# Antibody variants against a transglycosylase SLT domain protein

The target is a transglycosylase SLT domain-containing protein from Gammaproteobacteria.

Target sequence: MIDLPPNALIERAVEPEMLSKCIDFASKRFDVNKIVIRAIVNVEGGKIGTISKNSNGSYDLGVMQINTIHLKDIRKKYPRVGWRELAFNPCINIAVGTSILSERISESPNYWLGVGSYHSKTPKYRNRYLGKVKKAVATLIAGR

Starting antibody Fv, numbered sequentially along each chain: VH: QVQLQESGPGLVKPSQTLSLTCSFSGFSLSTFSLKVGWIRQPSGKGLEWLAYIYSFDDATYNPSLKSRLTISKDTSKNQVSLKITSVTAADTAVYFCARGYVVYFDYWGQGTLVTVSS VL: DIQMTQSTSSLSASVGDRVTITCRASQRINNRLAWYQQKPGKAVKLLIYYASRLQSGVPSRFSGSGSGTDYTLTISSLQQEDFATYFCQQGLNRLYTFGQGTKLEIK

Every structure and binding outcome here comes from prediction rather than measurement.

1. The variant has serine in place of light Tyr50 and histidine in place of light Arg94. Predicted verdict: a large loss against the parent, here the starting design. Light Tyr50 hydrogen-bonds to target Glu103 and rests against Ser106 and Glu107, while light Arg94 forms a salt bridge with target Asp31. Shorter side chains may miss these partners, but the variant has no reliable pose, and neither substitution can be blamed alone.

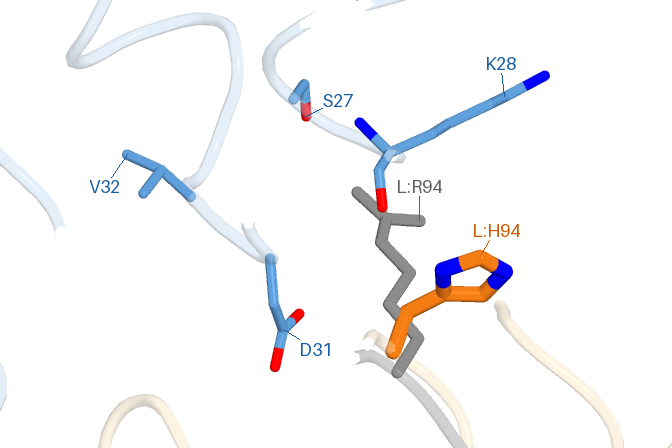
Histidine (orange) in place of light Arg94 (gray), with target Ser27, Lys28, Asp31 and Val32 (blue). Throughout, dashed lines are the polar contacts of just the one model drawn; the text counts only contacts that most of the models share.

2. With methionine in place of heavy Phe56, predicted affinity stays about level with the parent's. The ring lies against target Ile35 and Ile141. Methionine finds no steady contact, and heavy Tyr52 loses its hydrogen bond to target Asp31. The contacts do not explain why this costs so little. The parent stays.

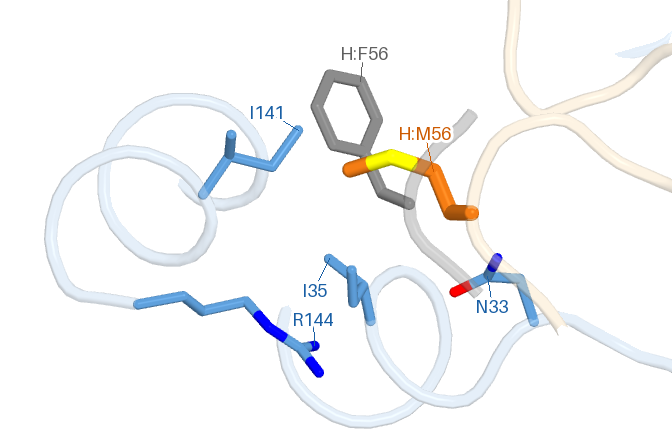
Methionine in place of heavy Phe56, with target Ile35 and Ile141.

3. Between the parent and a variant with tyrosine in place of light Arg32, the better predicted binder is the parent, by far. Arginine hydrogen-bonds to target Ser102 and pairs with the negative charge of Glu103. Neutral tyrosine cannot supply that salt bridge, which may be why the variant cannot be placed with confidence.

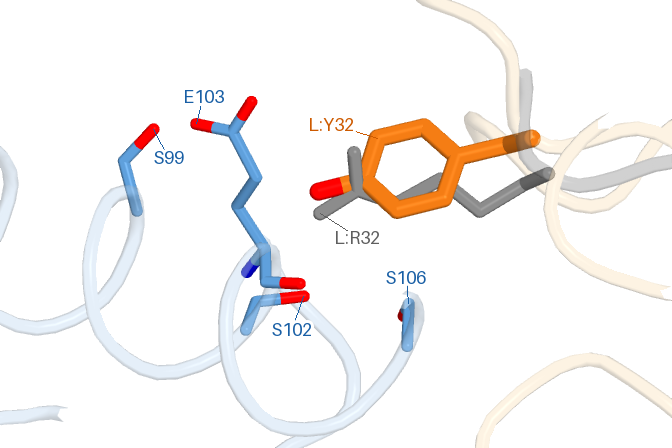
Tyrosine in place of light Arg32, with target Ser102, Glu103 and Ser106.

4. Glycine goes in place of heavy Asp57, and leucine in place of light Tyr49. Predicted verdict: a large loss, so the parent stays. Heavy Asp57 only grazes target Asn33 and Lys34, while light Tyr49, a framework residue, leans on target Ser108 and Pro109. No dependable pose emerges. A loop loosened by glycine or the missing ring could be responsible.

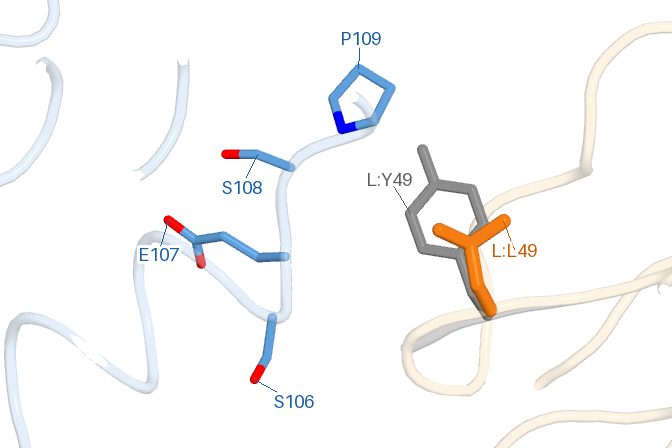
Leucine in place of light Tyr49, laid onto the parent's pose, with target Ser108 and Pro109.

5. With tryptophan in place of heavy Val102, predicted affinity falls far below the parent's. This CDR-H3 valine nestles against target Ile105 and Tyr111. The variant has no convincing pose, possibly because the space cannot take a bulky double ring. Valine stays.

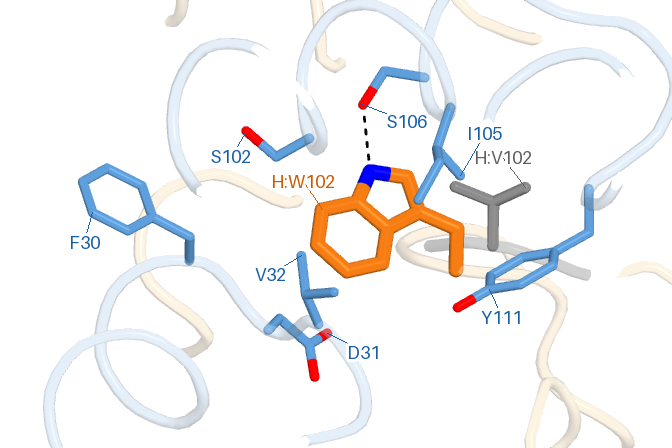
Tryptophan in place of heavy Val102, with target Ile105, Ser106 and Tyr111.

6. Between the parent and a variant with valine in place of light Tyr50 and glutamine in place of light Asn93, the parent is expected to bind far better. Light Asn93 merely brushes target Arg29, whereas light Tyr50 offers a broad ring and a hydrogen bond to target Glu103, both beyond valine. The variant's pose is uncertain. As in variant 1, suspicion falls on losing the tyrosine, though neither variant isolates it.

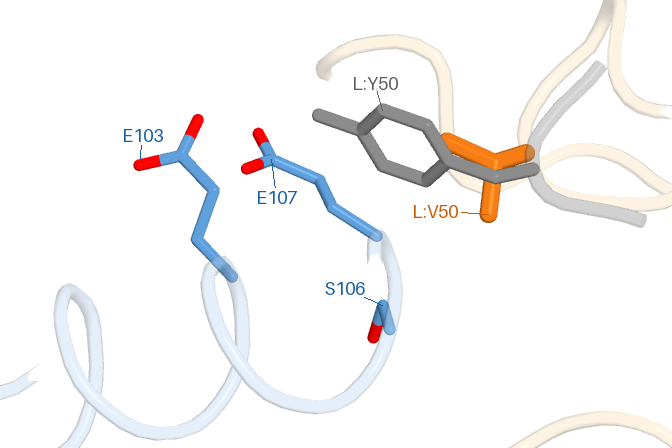
Valine in place of light Tyr50, with target Glu103, Ser106 and Glu107.

7. Proline goes in place of heavy Phe32. Predicted verdict: a gain. Both residues, in CDR-H1, sit against target Asn33, Ile35, Val36, Trp112 and Val137, but proline adds a backbone hydrogen bond to Asn33. Heavy Tyr54 and Ser55 also pick up contacts with that asparagine, and heavy Phe56 reaches target Arg144. A compact, rigid residue may let the neighboring loop settle closer. This variant becomes the parent.

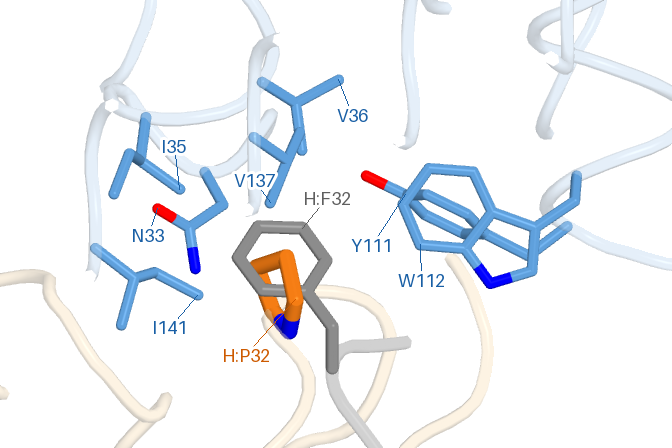
Proline in place of heavy Phe32, with target Asn33, Ile35, Val36 and Trp112.

8. With aspartate in place of heavy Ser33 and tyrosine in place of light Arg32, predicted affinity is roughly maintained. Aspartate keeps serine's packing against target Tyr111 and Trp112 and adds a hydrogen bond to Trp112. Tyrosine trades arginine's bonds for a hydrogen bond to the target's Glu103 backbone and packing against Glu103 and Ser106. Elsewhere, heavy Asp57 gains a salt bridge to target Lys34, while CDR-H3 sheds some contact. Gains and losses appear to cancel, and the parent stays.

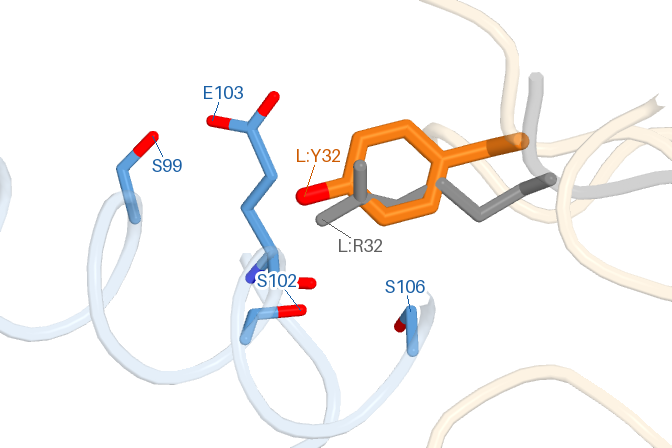
Tyrosine in place of light Arg32, with target Ser102, Glu103 and Ser106.

9. Between the parent and a variant with phenylalanine in place of heavy Ser33 and serine in place of light Arg32, prediction strongly favors the parent. Phenylalanine may crowd target Tyr111 and Trp112, and serine cannot replace the salt bridge to target Glu103. Without a trustworthy pose, either explanation remains open.

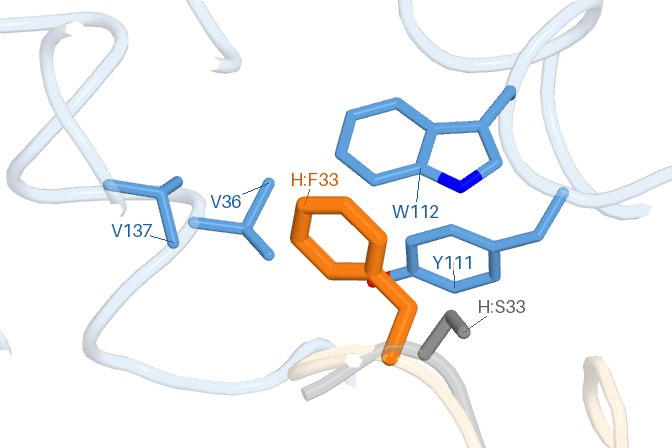
Phenylalanine in place of heavy Ser33, with target Tyr111 and Trp112.

10. Serines go in place of heavy Tyr52 and heavy Asp57, both in CDR-H2. Predicted verdict: a large loss. In the parent, the tyrosine hydrogen-bonds to target Asp31, and the aspartate now bonds to target Ser27 and the Lys34 backbone. Serines may be too short to maintain this network, though there is no reliable pose to check. Neither is kept.

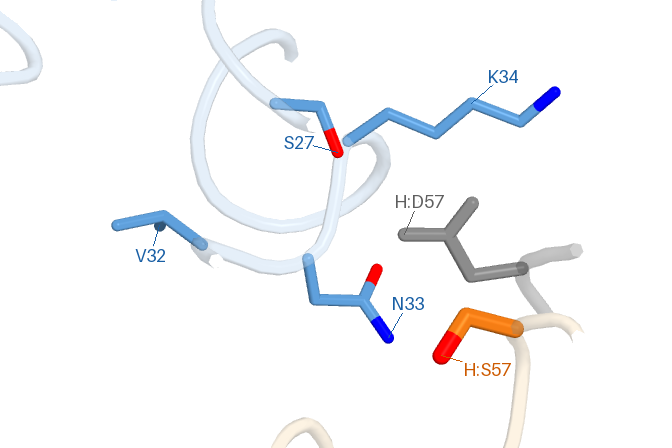
Serine in place of heavy Asp57, with target Ser27, Asn33 and Lys34.

11. With alanine in place of heavy Ser33 and tyrosine in place of light Arg32, predicted affinity drops steeply, and the parent stays. Alanine still touches target Tyr111 and Trp112. Tyrosine hydrogen-bonds to target Ser102 and meets Ser106, but the salt bridge is gone. This sequence differs from variant 8 only at heavy position 33, so aspartate outdoes alanine in this setting, perhaps through its hydrogen bond to target Trp112.

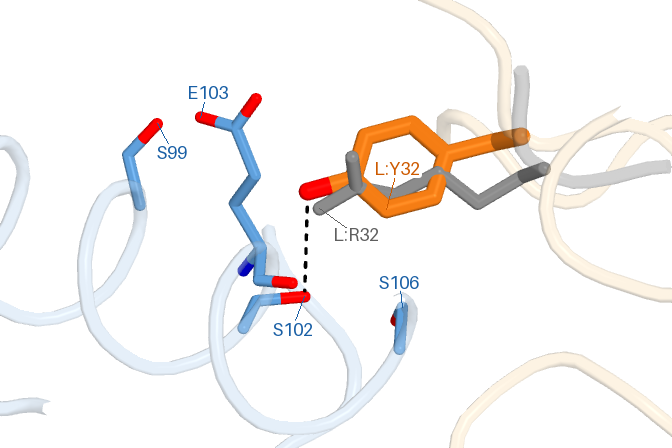
Tyrosine in place of light Arg32, with target Ser99, Ser102, Glu103 and Ser106.

12. Between the parent and a variant with asparagine in place of heavy Thr31 and histidine in place of heavy Val103, the better predicted binder is the variant. Threonine has no steady contact, and asparagine just skims target Trp112. Valine lies against the charged target Asp31, whereas histidine hydrogen-bonds to target Ser106. A polar side chain plausibly suits these surroundings better, though the substitutions are not tested separately. Despite some contacts lost by heavy Pro32 and Tyr101, this becomes the parent.

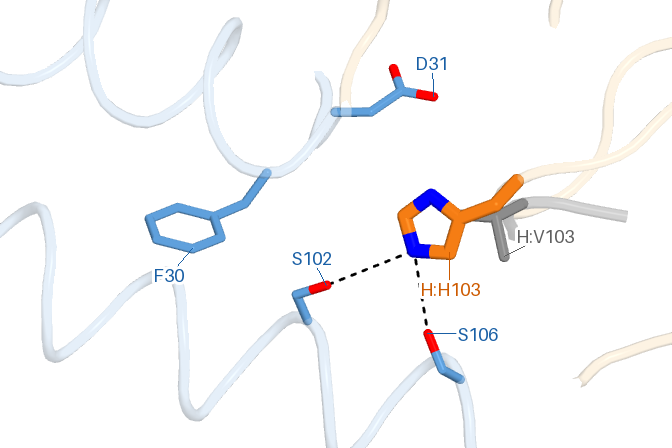
Histidine in place of heavy Val103, with target Asp31 and Ser106.

13. Leucine goes in place of heavy Asn31, and serine in place of heavy Asp58. Predicted verdict: a loss. Neither new residue holds a contact, so the faint touch on target Trp112 and the aspartate's salt bridge to target Lys34 disappear. Heavy Asp57 also lets go of target Ser27 and Asn33. Weaker anchoring of CDR-H2 is a plausible cause, though leucine may contribute. The parent stays.

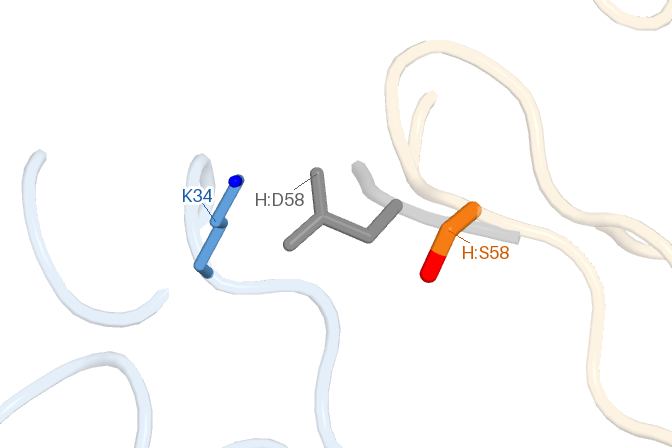
Serine in place of heavy Asp58, with target Lys34.

14. With phenylalanine back in place of heavy Pro32, predicted affinity decreases sharply. Phenylalanine keeps the backbone hydrogen bond to target Asn33, so that bond alone cannot explain proline's advantage. However, heavy Tyr54 loses target Asp31 and Asn33, and heavy Ser33 loses target Trp112. As in variant 7, proline seems to help by positioning its neighbors, and it stays.

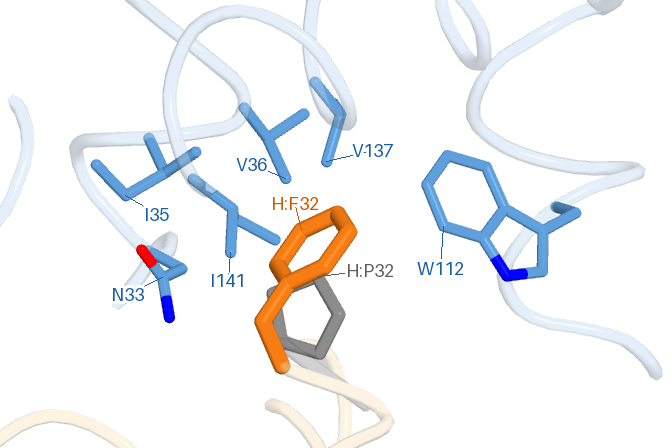
Phenylalanine in place of heavy Pro32, with target Asn33, Val36, Trp112 and Val137.

15. Between the parent and a variant with asparagine in place of heavy Tyr101, neither is clearly the better predicted binder. Tyrosine rests against target Tyr111 and hydrogen-bonds to its backbone, while asparagine hardly reaches it. Heavy Val102 loses packing against target Ser106, and light Arg32 gains some against target Glu103. The ring appears dispensable here, but the parent is retained.

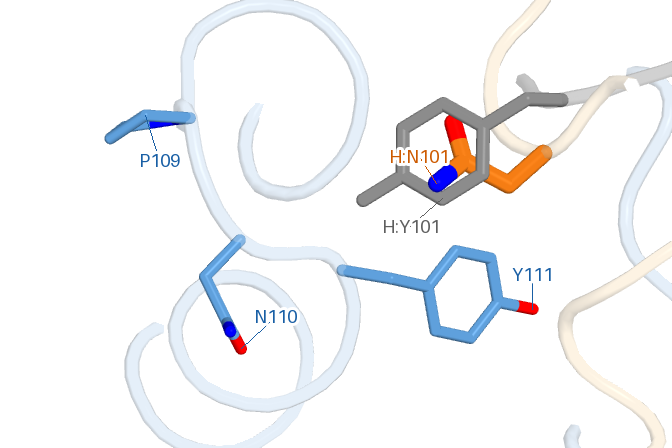
Asparagine in place of heavy Tyr101, with target Pro109, Asn110 and Tyr111.

The best design overall is variant 12, which carries heavy Asn31, Pro32 and His103. Its interface is modelled with confidence, and it is predicted to bind far better than the start.

Final sequence: VH: QVQLQESGPGLVKPSQTLSLTCSFSGFSLSNPSLKVGWIRQPSGKGLEWLAYIYSFDDATYNPSLKSRLTISKDTSKNQVSLKITSVTAADTAVYFCARGYVHYFDYWGQGTLVTVSS VL: DIQMTQSTSSLSASVGDRVTITCRASQRINNRLAWYQQKPGKAVKLLIYYASRLQSGVPSRFSGSGSGTDYTLTISSLQQEDFATYFCQQGLNRLYTFGQGTKLEIK

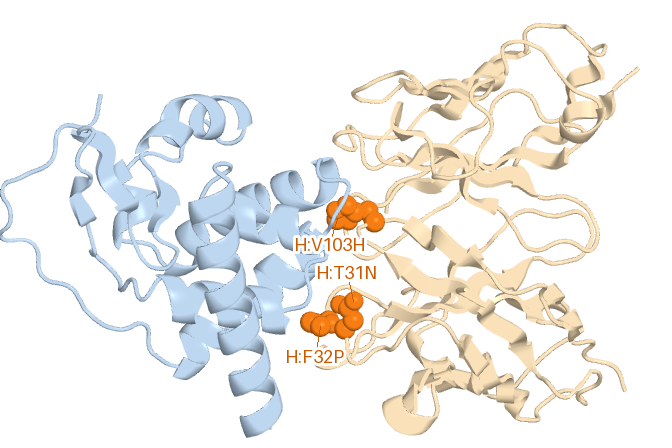
The final complex, with the target pale blue, the binder pale orange and side chains that differ from the start as orange spheres.

What does this target want? Beside its hydrophobic Ile35, Val36 and Trp112, the predictions favor compact proline over phenylalanine at heavy position 32. Against target Ile105, they favor valine over tryptophan at heavy 102. Single substitutions support both preferences.

Much of the remaining interface is polar. Target Asp31 takes salt bridges from heavy Lys35 and light Arg94, plus hydrogen bonds from heavy Tyr52, heavy Tyr54 and light Tyr96. The favored design offers target Lys34 aspartates at heavy 57 and 58, target Glu103 an arginine at light 32 and a tyrosine at light 50, and target Ser106 a histidine at heavy 103. Apart from light Arg32, support for these choices comes from paired substitutions or contacts alone.

The predictions tolerate methionine at heavy 56 and asparagine at heavy 101. They disfavor added bulk at heavy 32 and 102, and variants that trim away charged or hydrogen-bonding partners of target Asp31, Lys34 and Glu103. Giving up light Arg32 breaks even only in the variant with aspartate at heavy 33.